# Designing a minibinder against an Aeromonas Lar family protein

The binder covers a surface of the Aeromonas Lar family restriction alleviation protein where strands present valine and phenylalanine side chains. Around them, loops and helices offer histidines, glutamates and exposed backbone. All structures here are predicted, and every binding outcome is inferred from them rather than measured.

Target sequence: MQHEPINHCPFCAGVGVAFTKDDQTGGPFNAAYLAASEDGVCVTAFVFCHECGAKGPPVEDEVYLAEQVPELEVEAVRLWNGRNADRR

Starting binder sequence: SREEEIEEAAKLLDFIMDEMGGVSEQSKRSAIEALKVTRNPYFLQFLISNLNSFKAFKEILKKTGDAAEIEKVINKINAAISILKILKAELEQ

Predicted structure:
């Protein structure tokens, strides 16, 4: 996937940043932690504005494959952008 | 100059995030785009915190992996943190 456009922040027009948090560590998701775990890793994906800190709705899941994270971020971006405008 | 520091930090972030596995292309590109325009020192601290987390993980891997290759990545992480701290301090003055 080359590009998923993230709308600028509706409050301040700042750049939206997509991020996936590892819920256990509170830090960024890291695929190597997944490789060391017998269980999945609980993560939260969301978009936030770098300038004002506004956050979109979170997407929470337990991931077993690193490839699942981009899928969660696509959903987080859709929620940030407003899904009803994307009826095509 | 500030512009040159931002460009160097952006190049380092691009490399580091590719080396970390699990950072999506969307997350990387959006973070770098924000870095180029941000005026918020808390966003720069967010980047520094993430880089420290990546460094801590790489330090653990260095004990059991290819130490020379991993040390190259750690050096780039340290360089990025140094530049980001300068950029953050400039915004706070």
């Amino acid at each position: 996937m080359q590009h998923e456009p993230i709308n600028h922040c509706p409050f301040c027009a700042g750049v939206g940043v997509a991020f996936t948090k590892d819920d256990q560590t509170g830090g960024p998701f890291n695929a190597a932690y997944l490789a060391a775990s017998e269980d999945g890793v609980c993560v939260t994906a969301f978009v936030f504005c770098h300038e004002c800190g506004a956050k979109g709705p979170p997407v929470e899941d337990e991931v077993y494959l690193a490839e699942q994270v981009p899928e969660l971020e696509v959903e987080a971006v859709r929620l940030w952008n407003g899904r009803n405008a994307d009826r095509r | 100059s500030r512009e040159e520091e931002i460009e160097e930090a952006a190049k380092l972030l691009d490399f580091i995030m590719d080396e970390m596995g699990g950072v999506s292309e969307q997350s990387k590109r959006s973070a770098i785009e924000a870095l180029k325009v941000t005026r918020n020192p808390y966003f720069l601290q967010f980047l520094i915190s993430n880089l420290n987390s990546f460094k801590a993980f790489k330090e653990i891997l260095k004990k059991t992996g290819d130490a020379a290759e991993i040390e190259k990545v750690i050096n780039k992480i340290n360089a990025a943190i140094s530049i980001l701290k300068i950029l953050k301090a400039e915004l706070e003055q």

In the starting design, binder helix 2 runs past target Ile6, Val15, Val17 and Ala18. The following loop meets target His50 and Glu51, and helix 3 extends from target Phe48 and Phe19 toward Pro28 and Tyr33. Every substitution is in the binder. Each trial is built on and compared with the current lead, meaning the best design so far.

## Trial 1

Q26Y with V37N ranks far worse than the starting design, which remains the current lead. In binder helix 2, Gln26 hydrogen-bonds to the backbone of target Glu4 and rests against target Ile6, while binder Val37 grazes target Val15 and His50. The variant has no reliable predicted placement. Losing the glutamine's hydrogen bond may contribute, but the substitutions cannot be separated.

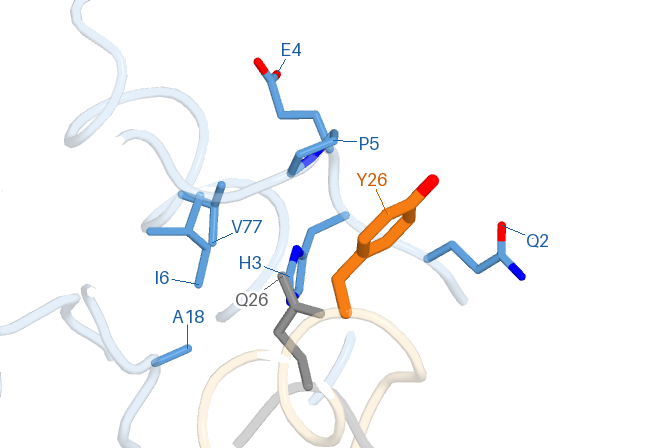
Q26Y near target His3, Glu4 and Ile6, with the old side chain in gray, the new one in orange and target residues in blue. Only one of the repeated predictions is pictured each time, with dashes for its possible hydrogen bonds; the discussion ignores those that don't recur across predictions.

## Trial 2

R29Q with A31L is predicted to improve binding, and both helix 2 substitutions enter the current lead. Binder position 29 makes no consistent target contact before or after. Binder Ala31 hardly reaches target Val17, whereas leucine sits against it, plausibly filling a hydrophobic gap.

Binder Met20 gains contact with target Asn30 and a backbone hydrogen bond to target Ala31, and binder Gln26 now bonds to target His3. Some contacts disappear, including the hydrogen bond from binder Ser27 to target Glu73.

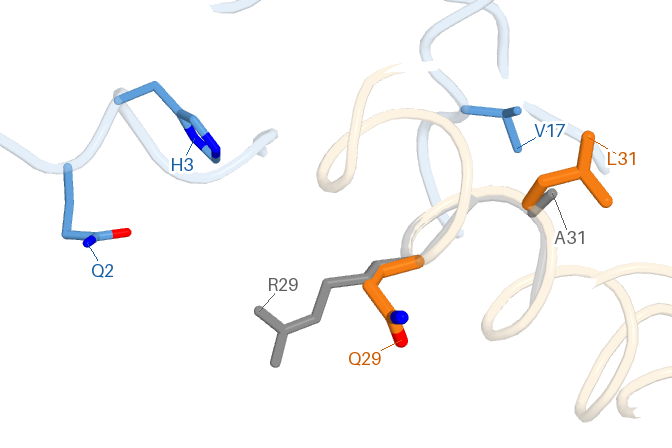
A31L and R29Q, shown with target Gln2, His3 and Val17.

## Trial 3

Q26M with F43Y ranks worse and is dropped. Binder Met26 keeps contact with target His3 and Ile6 and reaches target Glu73, Val74 and Val77, but lacks glutamine's hydrogen bonds. In helix 3, binder Tyr43 touches target Val17, Phe48 and His50, just as phenylalanine does. Wider contact may not repay the lost bonds, or the added hydroxyl may be costly to bury.

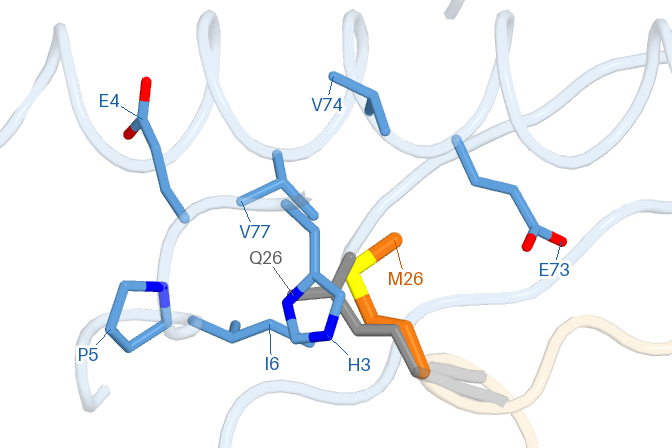
Q26M among target His3, Glu4, Ile6, Glu73, Val74 and Val77.

## Trial 4

S24D, N40I and F57Y together are strongly disfavored by the calculation and are discarded. In the binder's loops, Ser24 hydrogen-bonds to target Glu73, and Asn40 to the backbone of target His50 and Glu51. Binder Phe57, in helix 3, lies against target Ala32 and Tyr33. The variant cannot be placed with confidence. Aspartate may repel the glutamate, and an isoleucine side chain cannot form asparagine's hydrogen bonds.

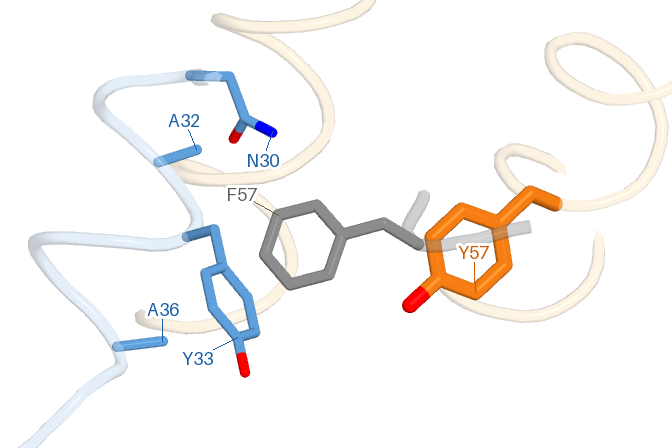
F57Y laid onto the earlier design's pose, beside target Asn30, Ala32 and Tyr33.

## Trial 5

L31K, R39G and F46L are predicted to impair binding greatly, so the current lead stands. Binder Leu31 contacts target Val17, the loop backbone of binder Arg39 bonds to target Glu51, and binder Phe46 in helix 3 covers target Phe19 and Phe48. No dependable complex emerges for the variant. A charge beside valine, a looser loop and lost aromatic contact are all possible causes.

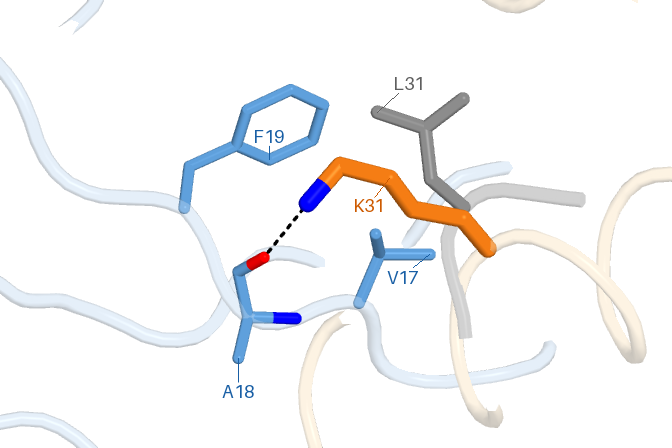
L31K next to target Val17, Ala18 and Phe19.

## Trial 6

F46M with N50L, both in helix 3, ranks far worse and is not kept. Binder Met46 still meets target Phe48 but loses target Phe19, while binder Leu50 retains asparagine's contacts with target Phe19 and Pro28. Farther away, binder Met20 and Gly21 lose their backbone hydrogen bonds to target Ala31. A flexible methionine may bridge the target's rings less well than phenylalanine, though Leu50 could share responsibility.

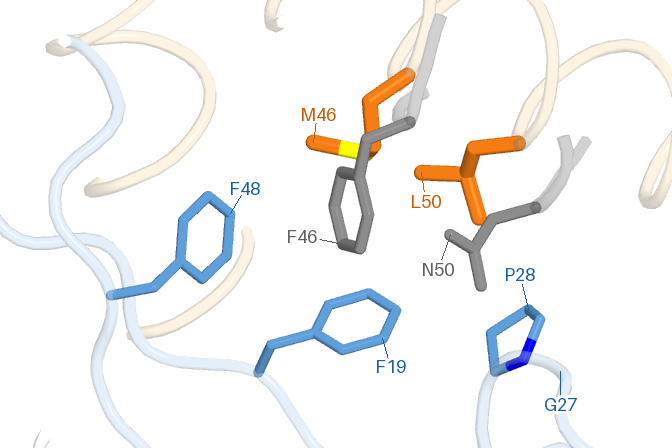
N50L and F46M with target Phe19, Gly27, Pro28 and Phe48.

## Trial 7

L31A with K76T is predicted to be strongly deleterious, and neither is retained. Binder position 76, in helix 4, has no stable target contact with either side chain. Alanine at binder position 31 again only brushes target Val17, and binder Met20 loses the contacts it gains in trial 2. This reversal points to leucine as the useful change there, although K76T prevents a clean test.

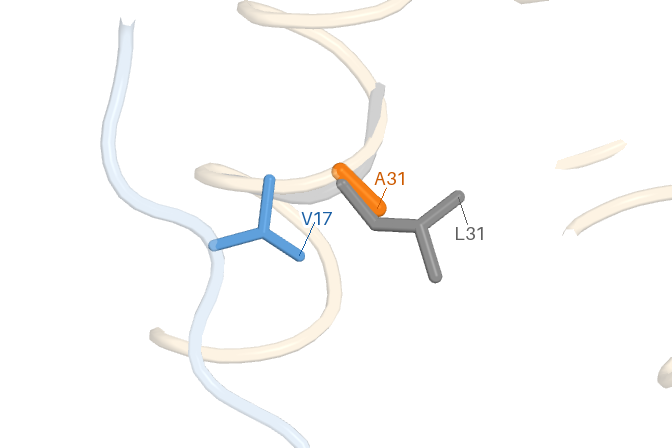
L31A beside target Val17.

## Trial 8

S27T, F46Y and S53D rank far worse, leaving the current lead unchanged. Binder Ser27, in helix 2, fits against target Ala18 and hydrogen-bonds to its backbone, while binder Ser53, in helix 3, skims target Gly27 and Pro28. The variant's position is too uncertain to assign contacts. Threonine's methyl might crowd the strand, or the new hydroxyl and carboxylate might sit poorly against nonpolar surface.

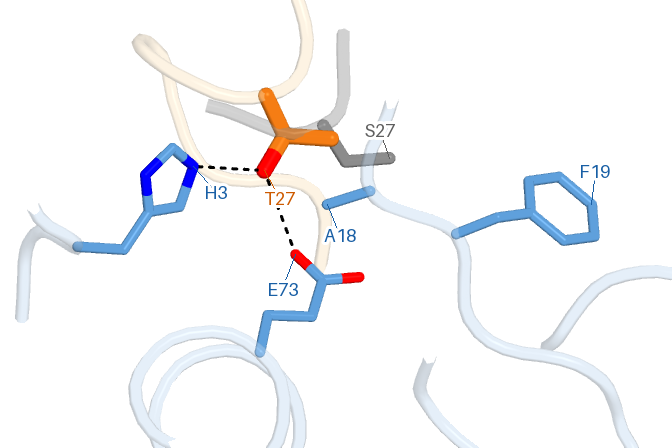
S27T with target His3, Ala18, Phe19 and Glu73.

## Trial 9

R39Q with F46K is heavily disfavored by the calculation and is set aside. No trustworthy binding arrangement is found. Binder Arg39 bonds to target Glu51 through its backbone, which glutamine could in principle also do. The likelier cause is therefore the charged lysine replacing the ring that lies on target Phe19 and Phe48.

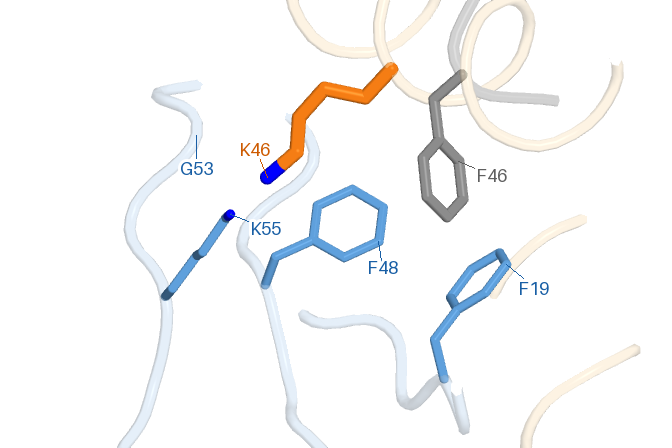
F46K near target Phe19, Phe48 and Lys55.

## Trial 10

M20F with F46A is predicted to impair binding severely and is dropped. Binder Met20, in helix 1, nestles against target Pro28 and Asn30 and pairs its backbone with target Ala31. The variant has no well-defined placement. A rigid ring may fit this target loop poorly, while alanine is probably too short to cover target Phe19 and Phe48.

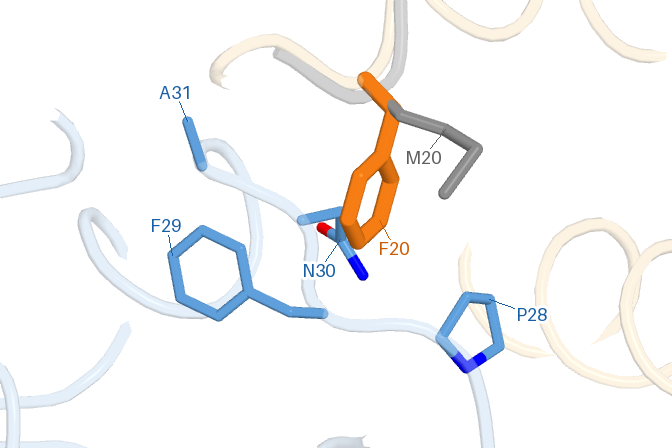
M20F overlaid on the earlier design's pose, with target Pro28, Phe29, Asn30 and Ala31.

## Trial 11

E4A, S53I and I60A rank better, and all three join the current lead. Binder positions 4 (helix 1) and 60 (helix 3) make no persistent target contact in either design. Binder Ile53 settles against target Gly27, which serine only skims, so better nonpolar cover of this loop may help. However, contacts lapse between binder Leu31 and target Val17 and between binder Asn50 and target Phe19, and the helix-favoring alanines could also contribute.

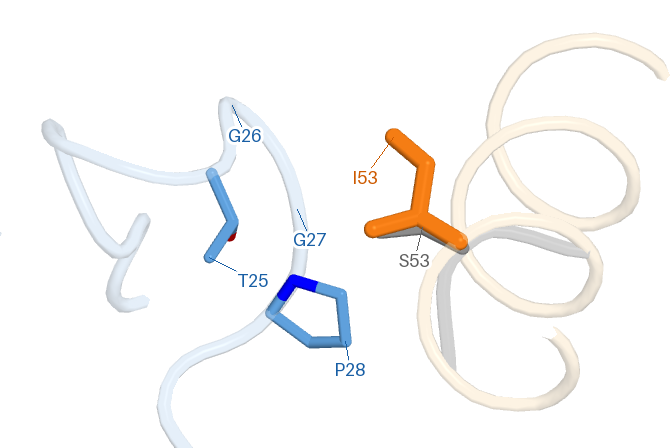
S53I alongside target Thr25, Gly26, Gly27 and Pro28.

## Trial 12

Q26K with V37E is predicted to be highly deleterious and is not carried forward. The pair puts charges where binder Gln26 bonds to the backbone of target Glu4 and where binder Val37 lightly touches target Val15 and His50. Without a reliable model of the complex, the cause is uncertain, but lysine may be a poor replacement for the neutral amide beside target Ile6.

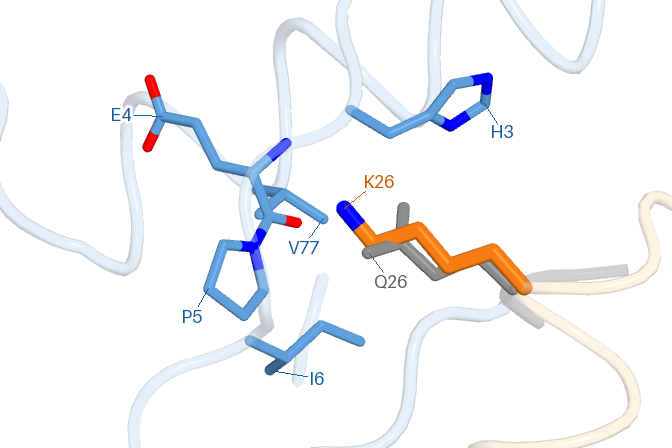
Q26K laid onto the earlier design's pose, near target His3, Glu4 and Ile6.

## Trial 13

V23N with F57V is favored by the calculation and becomes the current lead. Binder Asn23, in a loop, grazes target Phe29 as valine does, and also brushes target Glu73. Binder Val57 keeps phenylalanine's contact with target Tyr33 but gives up target Ala32.

These local changes do not explain the gain, which may come from a shift in fit. Binder Ser24 adds a backbone hydrogen bond to target Glu73, and binder Ser30 and Leu31 regain target Val17. Meanwhile, binder Gly21 loses its bond to target Ala31, and binder Ala34 its contact with target Val15.

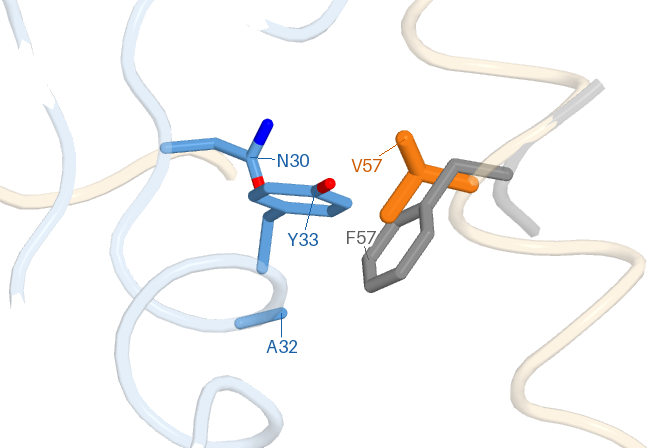
F57V with target Asn30, Ala32 and Tyr33.

## Trial 14

With G21A, N40D and F54L, the design ranks far worse and is discarded. Binder loop position 21 stays marginal, and binder Leu54 in helix 3 keeps target Asn30 while adding target Pro28. Binder Asp40 loses the hydrogen bonds to the backbone of target His50 and Glu51, and binder Arg39 loses its bond to that glutamate. Aspartate lacks asparagine's donor group and brings like charges together, making N40D the likeliest cause.

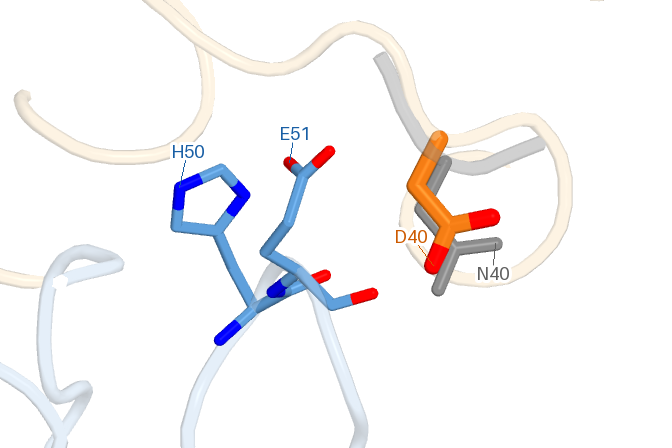
N40D beside target His50 and Glu51.

## Trial 15

A34R with R39A is predicted to impair binding sharply, so neither is adopted. Binder Ala34, in helix 2, lies against target His50, while binder Arg39 leans on target Glu51 as well as bonding to it. The variant finds no convincing placement. Arginine may be too bulky for the alanine's site, and R39A removes a positive charge beside the glutamate.

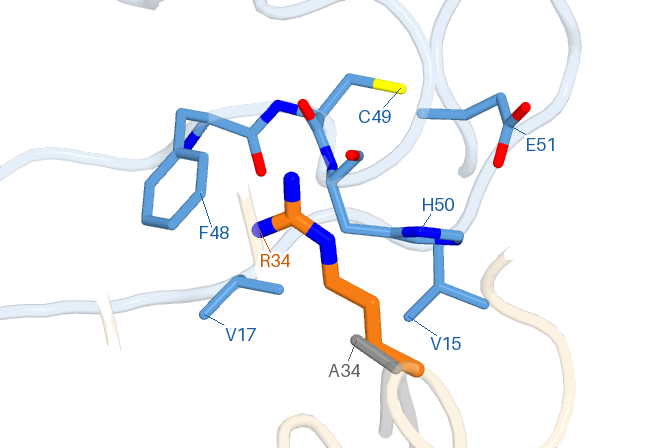
A34R overlaid on the earlier design's pose, among target Val15, Val17, His50 and Glu51.

## Trial 16

G21V with S30A is strongly disfavored by the calculation, and the current lead stays. Binder Gly21 sits at the edge of target Phe29, Asn30 and Ala31. Binder Ser30, in helix 2, touches target Val17 and hydrogen-bonds to the backbone of target Ala18. The new contacts cannot be modelled reliably, but alanine lacks the bonding hydroxyl, and valine may strain a turn suited to glycine.

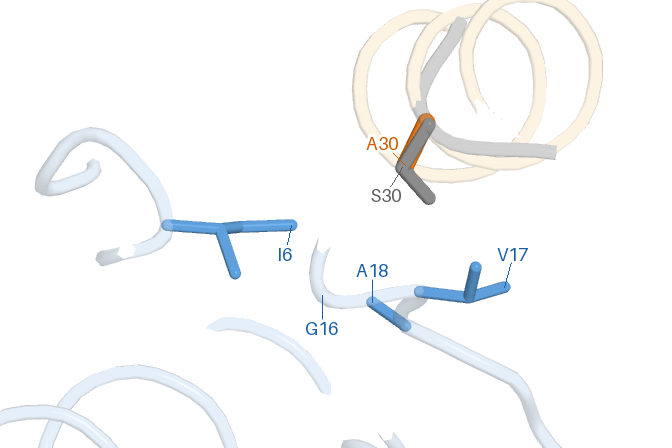
S30A laid onto the earlier design's pose, with target Ile6, Val17 and Ala18.

## Trial 17

G22Y with F43Y ranks worse and is not kept. Where binder Gly22 makes only glancing contact from its loop, tyrosine hydrogen-bonds to target Thr20 and Glu73 and rests on target Phe29. Binder Tyr43 keeps target Phe48 and His50 and adds target Val17, but binder Ser24 loses its backbone bond to target Glu73. Loop distortion may outweigh the new contacts, or F43Y, shared with trial 3, may carry its own cost.

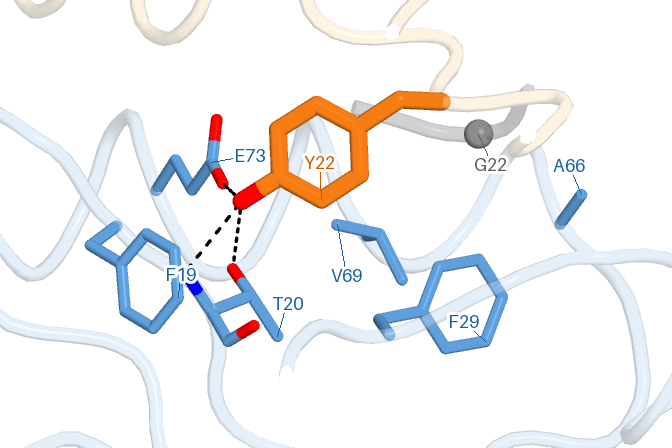
G22Y among target Phe19, Thr20, Phe29 and Glu73.

## The final design

The best design overall comes from trial 13 and ranks far better than the start. It carries E4A, V23N, R29Q, A31L, S53I, F57V and I60A, and its interface is predicted with confidence.

Final binder sequence: SREAEIEEAAKLLDFIMDEMGGNSEQSKQSLIEALKVTRNPYFLQFLISNLNIFKAVKEALKKTGDAAEIEKVINKINAAISILKILKAELEQ

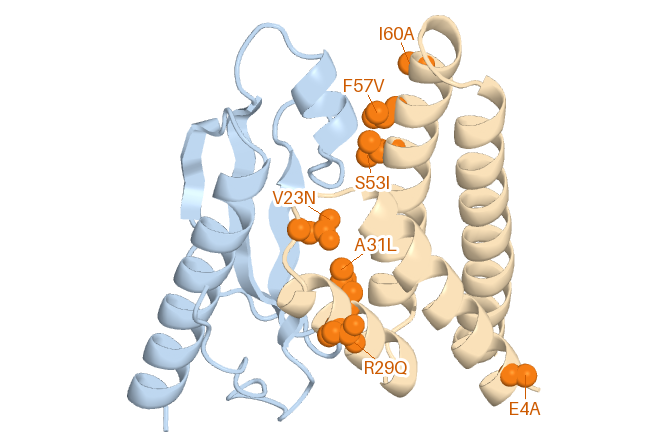
The whole final complex, with the target in pale blue, the binder in pale orange and side chains that differ from the start as orange spheres.

## What this target wants from a binder

The predictions favor nonpolar cover of the target's strands: binder Phe46 on target Phe19 and Phe48, binder Phe43 on target Phe48 and His50, and binder Leu31 on target Val17. Binder Met20, Ile53, Phe54 and Val57 extend that cover from target Gly27 to Tyr33.

They also favor neutral hydrogen-bonding side chains. Binder Gln26 meets target His3 and the Glu4 backbone, binder Ser27 and Ser30 meet the backbone of target Ala18, and binder Ser24 meets target Glu73. The binder loop of Thr38, Arg39 and Asn40 engages target His50 and Glu51.

Because the substitutions come in groups, preferences at single positions remain inferences. On the binder, the predictions argue against replacing Phe46, Gln26 or Asn40, shrinking or charging Leu31, adding a hydroxyl to Phe43, and enlarging Gly21, Gly22 or Ala34. They also disfavor acidic side chains beside target Glu51 or Glu73, and extra contacts gained at the expense of the hydrogen bonds described above.